# Recognition of a Streptomyces SMI1/KNR4 family protein by a helical minibinder

The starting design was an 88-residue minibinder, modelled against an SMI1/KNR4 family protein from an unclassified Streptomyces. All structures and outcomes described here were computed, and none was checked by experiment.

Target sequence, possibly a single domain of the protein: MSTHTITARGPDTTSGLALDLPPRLLDEEFGAGRIVRFEEIDFPRTLTHEPTRRFLREVGLPEETPWFRLDLDVPLATLEEYAVHELRSPLPLPPGASRLVRLGEAAEGTSLTLDGTTGAVLSWPGPGTAPQPLKADVSGLAFLLWLAHHRSARALGDMGEPVALAP

Starting binder: MEMKEYFELNDEELSKALDEFFKEKLKELEPTGLDIDTRIMYAYVAFMPLAKKYKKENGIDRESMKLVGKAARKKQFEFEDYYEALRQ

Here is the predicted structure of the unmutated complex.
């Protein structure tokens, strides 16, 4: 019997997120030195969703997986800030770009972002496109990354291919 | 001030140096007509790419970059708070 219990209950969870993840779930799967935990000063002011802030401080996210690379050059940027510096594109940003917080890069250059008000995780291919819902919040994202890595380790023993990140 | 110096300063000195950087940028942007919150954001975004470039070109470690980046964000928040208080 595993000492790790994952409770899927939606917003009524103890954490206030979709899932209650064991605090060290990611550390055990990815290695403790591979998990990034944030500080309050790392968050843009428009990240007001307290359960998300707490998750990022206390549980963290893996710094790099085959499917997602966390932006390690904190503090985290809003899409508005990111566009001024990194994109230099004339194409429009999505509405509320100042409230969308970039976490890092998924496959094929897609940004993973947070809605700073709701905690929703969205994928964003870039300027001129609308963000697409991916997960209800960071707990769902973390579990997806954990599951993909965990299953990939078993599959790798047989075939050597990582499990692709899927909806 | 040269970017190298920001990475060599202690916390108090770094805060003061960033204060001057932000003041200069806010003044420089005054003729644009942009609101103060936008100018403060632009000062932050003007500083951070320079610091990241310096880090890359000079092999500055991640922890040193984090310290400078956190100081810059903290300074941004200080300016935001100051101007918000003036609107009250």
């Amino acid at each position: 019997m595993s000492t790790h219990t994952i409770t899927a209950r939606g917003p009524d969870t103890t954490s206030g997120l979709a899932l209650d993840l064991p605090p060290r779930l990611l550390d055990e799967e990815f290695g403790a030195g591979r998990i990034v935990r944030f500080e309050e000063i790392d968050f843009p002011r428009t990240l007001t969703h307290e359960p998300t802030r707490r998750f990022l401080r206390e549980v963290g996210l893996p710094e790099e997986t085959p499917w997602f690379r966390l932006d390690l050059d904190v503090p985290l940027a809003t899409l508005e800030e990111y566009a001024v510096h990194e994109l230099r594109s004339p194409l429009p940003l999505p509405p509320g770009a100042s409230r969308l917080v970039r976490l890092g890069e998924a496959a094929e250059g897609t940004s993973l972002t947070l809605d700073g008000t709701t905690g929703a995780v969205l994928s964003w291919p870039g300027p001129g496109t609308a963000p697409q819902p991916l997960k209800a919040d960071v707990s769902g994202l973390a579990f997806l990354l954990w599951l993909a890595h965990h299953r990939s380790a078993r599959a790798l023993g047989d075939m050597g291919e990582p499990v692709a990140l899927a909806p | 001030m040269e970017m190298k110096e920001y990475f060599e300063l202690n916390d108090e000195e770094l805060s003061k140096a960033l204060d001057e950087f932000f003041k200069e940028k806010l003044k420089e942007l005054e003729p644009t007509g942009l609101d103060i919150d936008t100018r403060i954001m632009y000062a932050y975004v003007a500083f951070m790419p320079l610091a990241k470039k310096y880090k890359k070109e000079n092999g500055i470690d991640r922890e040193s970059m984090k310290l400078v980046g956190k100081a810059a964000r903290k300074k941004q928040f200080e300016f935001e708070d100051y101007y918000e208080a003036l609107r009250q």

The binder presented its third and fourth helices to the target. From helix 3, Met41, Tyr42, Val45 and Pro49 lay along the target helix bearing Glu80, Glu81, Val84 and His85, while Lys52 rested on the target's Asp73. Helix 4 mainly faced target loops, pairing its Arg62 with Glu63, Lys70 with Glu39, and Glu80 and Asp81 with Arg45. Its Arg73 reached the target's Glu81, and its Phe77 covered the target's Ile41 and Arg45.

Each candidate was made from, and compared with, the best design so far, called the reference.

## 1. M41N

The first substitution evaluated was M41N, and the candidate was predicted to bind more loosely than the reference. Met41 had lain against the target's Glu80 and Glu81, whereas asparagine only grazed Glu81. The shorter, polar side chain probably could not cover the aliphatic stems of these glutamates.

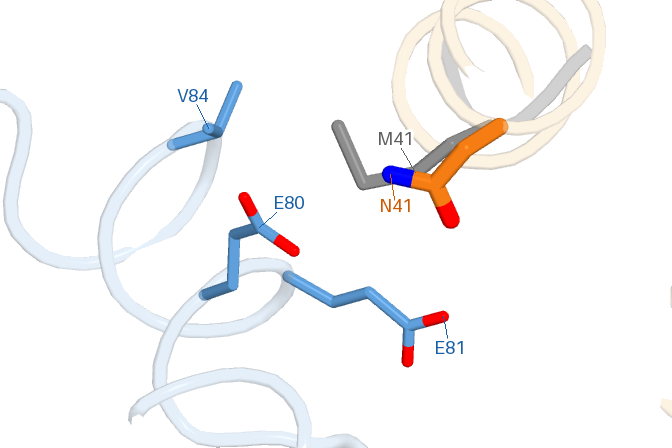
M41N beside target Glu80, Glu81 and Val84, with the old side chain in gray, the new one in orange and target residues in blue. Dashes in these pictures mark polar contacts in a single prediction; the description keeps to bonds found in a majority of the models.

## 2. K52Y+F77M

Applied to the starting design, K52Y+F77M was predicted to be highly detrimental to binding. Lys52 had met the target's Asp73, and Phe77 its Ile41 and Arg45, but the candidate could not be placed reliably. Either a bulky ring at 52 or the loss of one at 77 might have been responsible.

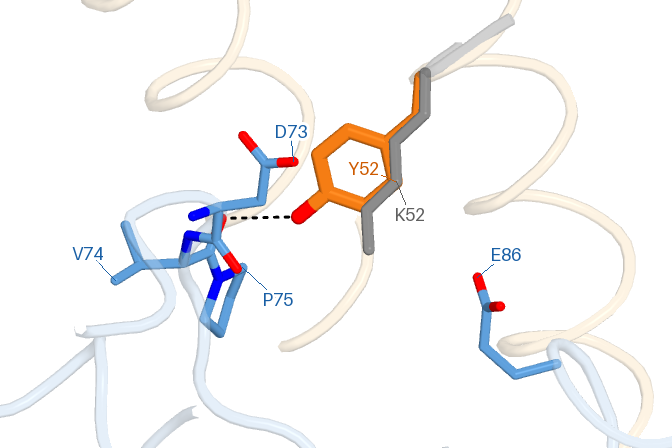
K52Y with target Asp73, Val74, Pro75 and Glu86.

## 3. R73E+F77Y

R73E+F77Y appeared to leave predicted affinity much lower, and no dependable arrangement of the complex emerged. The binder's Arg73 had rested on the target's Pro75, hydrogen-bonded to the Leu76 backbone and formed a salt bridge with Glu81. Glutamate would bring a like charge toward Glu81, although this candidate alone could not separate that effect from the hydroxyl added at 77.

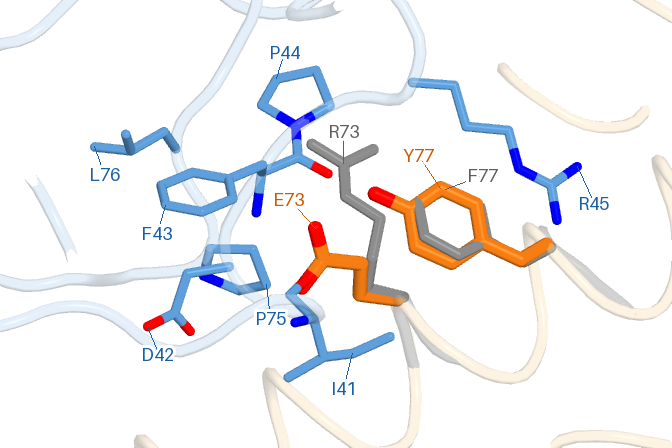
R73E+F77Y superimposed on the reference pose, near target Ile41, Arg45, Pro75 and Leu76.

## 4. F77Y

F77Y alone left computed affinity about as it was. Tyrosine stayed against the target's Arg45 and hydrogen-bonded to its backbone but gave up Ile41, while the binder's Met41 gained contact with Val84. These changes may have cancelled, and the starting design remained the reference. Tolerance of tyrosine pointed to R73E as the likely cause of the preceding loss.

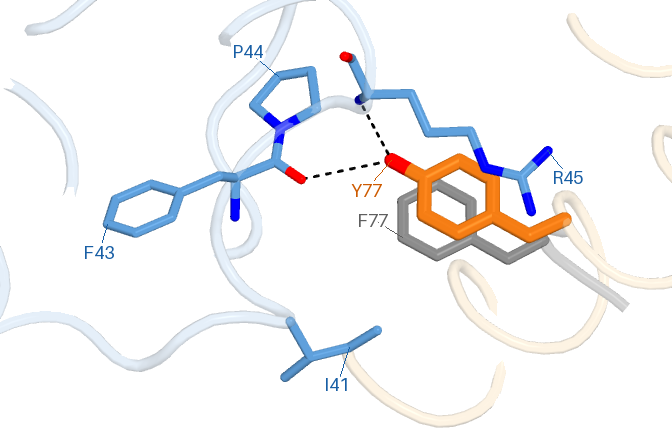
F77Y with target Ile41, Phe43, Pro44 and Arg45.

## 5. K52L

Modelled in complex with the target, the K52L candidate seemed a stronger binder, and it became the reference. Lysine had leaned on the target's Asp73 without forming a salt bridge; leucine settled against Val74, and the binder's Arg73 additionally reached Ile41. A compact nonpolar side chain plausibly suited the neighbouring valine in this setting.

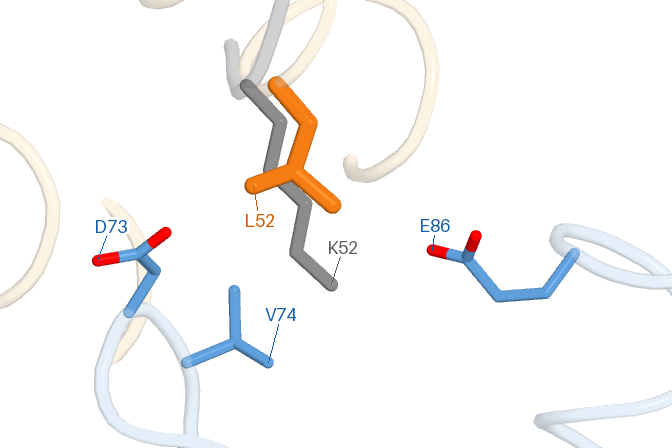
K52L with target Asp73, Val74 and Glu86.

## 6. R62N

R62N was evaluated next and gave a far looser binder in the prediction. In the reference, Arg62 formed salt bridges with the target's Glu63 and Asp73 and lay against Leu72. Asparagine made no lasting contact. The binder's Met48 and Met65 also lost Val74 and Asp73, respectively, although Lys66 gained Val74. This acidic patch apparently called for length and positive charge.

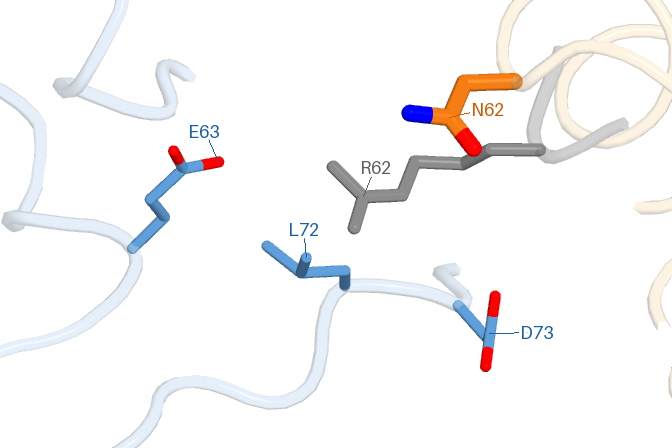
R62N with target Glu63, Leu72 and Asp73.

## 7. R62L+Q76Y

Introduced together, R62L+Q76Y were predicted to harm binding severely, leaving the binder's position uncertain. Leucine could not reproduce the ion pairs of Arg62, while tyrosine replaced a glutamine that had only brushed the target's Glu81. The result agreed with a need for arginine at 62, but the part played by Q76Y was unresolved.

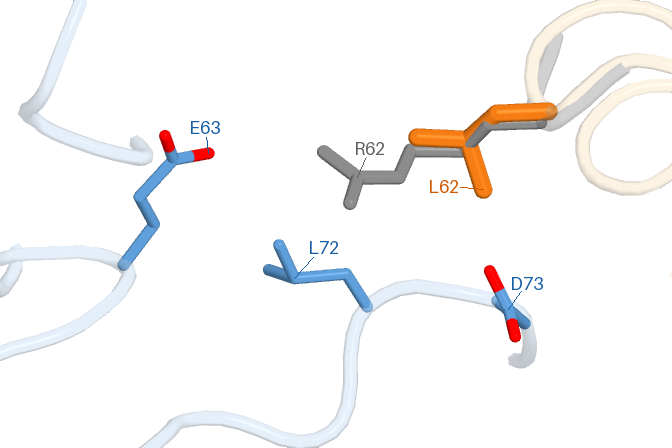
R62L superimposed on the reference pose, near target Glu63, Leu72 and Asp73.

## 8. K74L

It seemed that K74L left modelled affinity far lower, and the complex lacked a well-defined geometry. The binder's Lys74 had lain against the target's Ile41, a partner that leucine might have been expected to suit. That contact did not explain the loss; lysine's reach or its charge near an acidic surface may have mattered.

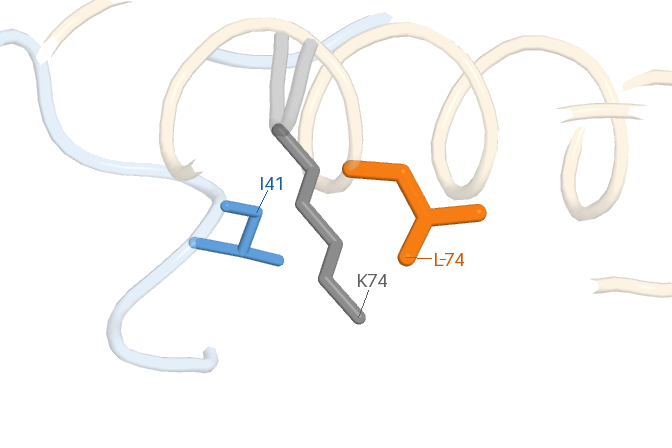
K74L superimposed on the reference pose, beside target Ile41.

## 9. M41L

M41L weakened predicted affinity. Leucine touched the target's Glu80 and Glu81 just as methionine had, so the contacts offered no clear explanation. Taken with M41N, the result suggested that methionine's long, flexible, unbranched chain fitted here in a way that hydrophobicity alone did not ensure.

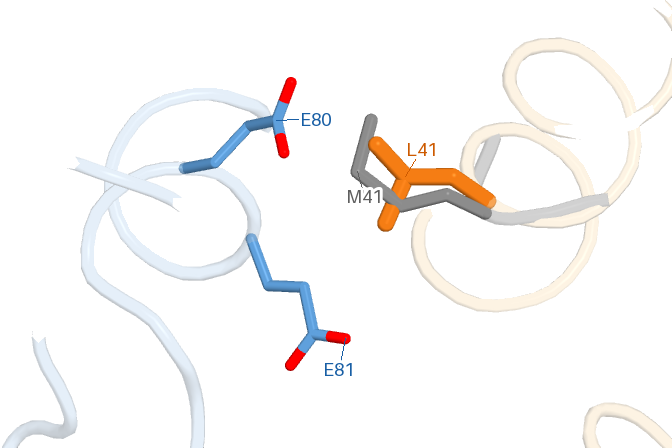
M41L with target Glu80 and Glu81.

## 10. P49A

In its modelled complex, the P49A candidate appeared to bind more strongly, and it replaced the reference. Alanine made only slight contact with the target's His85, against which proline had rested, while the binder's Lys66 picked up Asp73. The benefit may have arisen within helix 3, since proline lacks the amide hydrogen needed for regular helical hydrogen bonding.

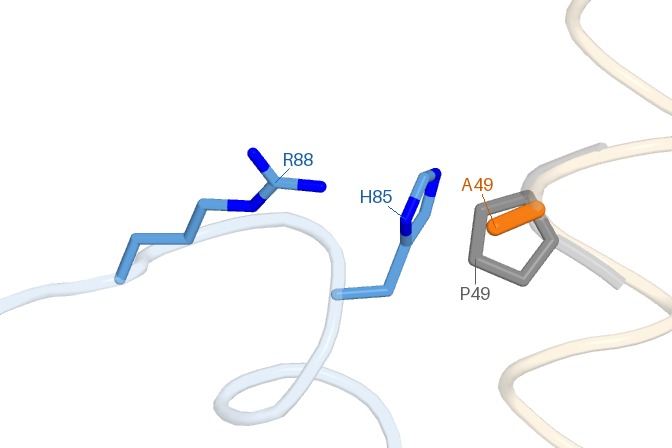
P49A with target His85 and Arg88.

## 11. L67A+K70H

The pair under evaluation was L67A+K70H, and the resulting binder was predicted to be tighter. Both substitutions were carried forward. Neither leucine nor alanine at 67 engaged the target consistently. His70 kept lysine's contact with the target's Ile41 and hydrogen-bonded to Asp42, while the salt bridge to Glu39 passed from Lys70 to Lys66. The binder's Lys55, Met65 and Lys66 lost contact with Asp73.

Engaging Asp42 while keeping Glu39 paired was a plausible source of the gain, but neither substitution was tested alone.

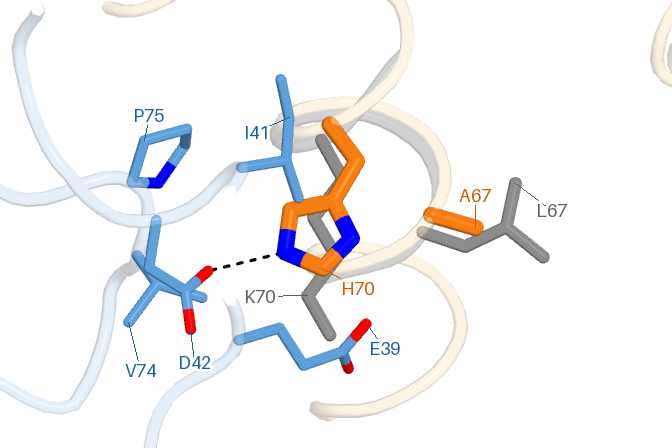
L67A+K70H with target Glu39, Ile41, Asp42, Val74 and Pro75.

## 12. L52K

Applied to this reference, the reversion L52K was predicted to be roughly neutral for binding, and leucine was retained. Both side chains rested on the target's Asp73. Leucine's earlier contact with Val74 was no longer evident, which suggested that its advantage depended on the surrounding design.

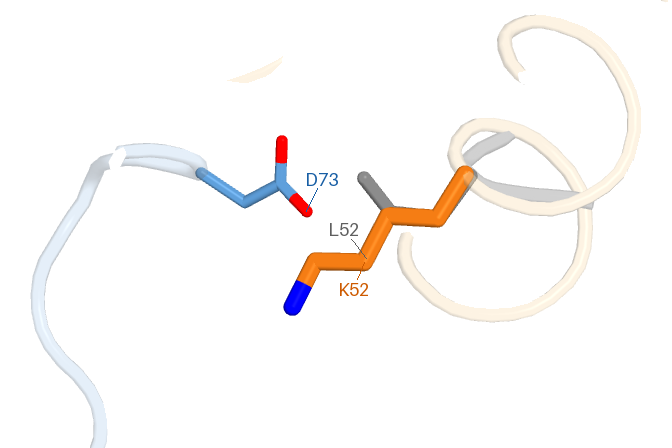
L52K beside target Asp73.

## 13. A49F

A49F appeared to leave expected affinity about where it was, so alanine stayed. Phenylalanine met the target's His85, as alanine did in this reference, and acquired no further partner. The equivalence of such different side chains supported the inference that removing proline had mattered more than size.

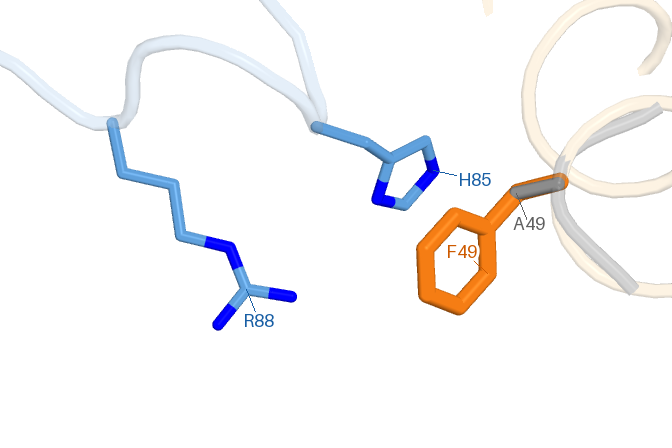
A49F with target His85 and Arg88.

## 14. H70L

H70L sharply reduced computed affinity. Leucine lay against the target's Ile41, Asp42 and Pro75 but could not hydrogen-bond to Asp42. The binder's Lys66 lost its salt bridge to Glu39, and Arg73 lost Ile41 and Pro75. New contacts from Lys55 and Met65 to Asp73, and from Arg62 to Leu72, evidently did not compensate. Position 70 seemed to need a polar group, as lysine and histidine had both supplied.

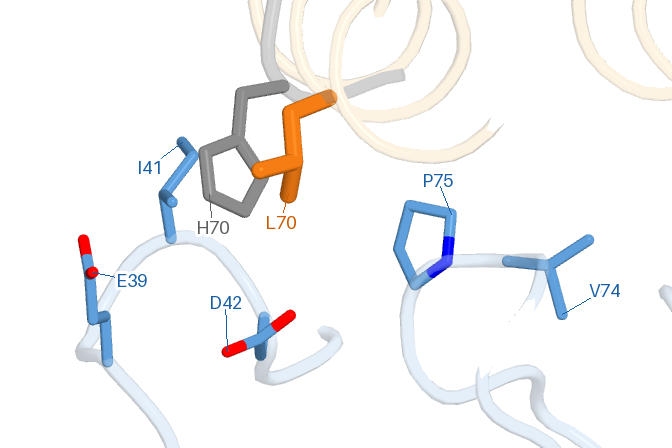
H70L with target Glu39, Ile41, Asp42, Val74 and Pro75.

## 15. D81H

Modelled with the target, the D81H candidate seemed a much weaker binder. The binder's Asp81 had formed a salt bridge with the target's Arg45, which histidine scarcely reached. Loss of the negative charge was the likely cause, even though the binder's Glu80 remained nearby.

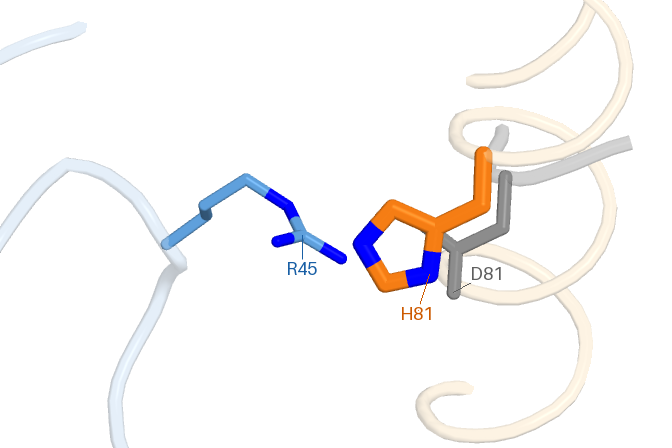
D81H beside target Arg45.

## What the target asked of a binder

The best design was candidate 11, carrying P49A+K52L+L67A+K70H. It was predicted to bind far better than the starting design, with a confidently modelled interface.

Final binder: MEMKEYFELNDEELSKALDEFFKEKLKELEPTGLDIDTRIMYAYVAFMALALKYKKENGIDRESMKAVGHAARKKQFEFEDYYEALRQ

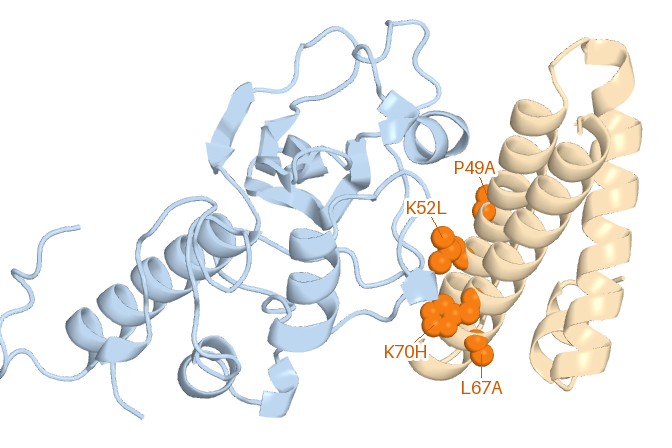
The final complex, with the target in pale blue, the binder in pale orange and side chains that differ from the start as orange spheres.

The predictions favored charge complementarity along binder helix 4: arginine at 62 for the target's Glu63, arginine at 73 for its Glu81 and Leu76 backbone, and aspartate at 81 for its Arg45. Around the target's Ile41, they favored lysine at 74, phenylalanine or tyrosine at 77, and histidine at 70. The last, introduced with Ala67, bonded to Asp42 while Lys66 paired with Glu39.

On helix 3, they favored methionine at 41 over the target's Glu80 and Glu81, and alanine or phenylalanine rather than proline at 49. Leucine at 52 helped initially, but lysine later served about equally well.

The changes to avoid, according to the predictions, were removing or reversing the charges at 62, 73, 74 and 81, shortening Met41, and replacing a polar partner of the target's acidic residues with leucine, even where it made additional contacts.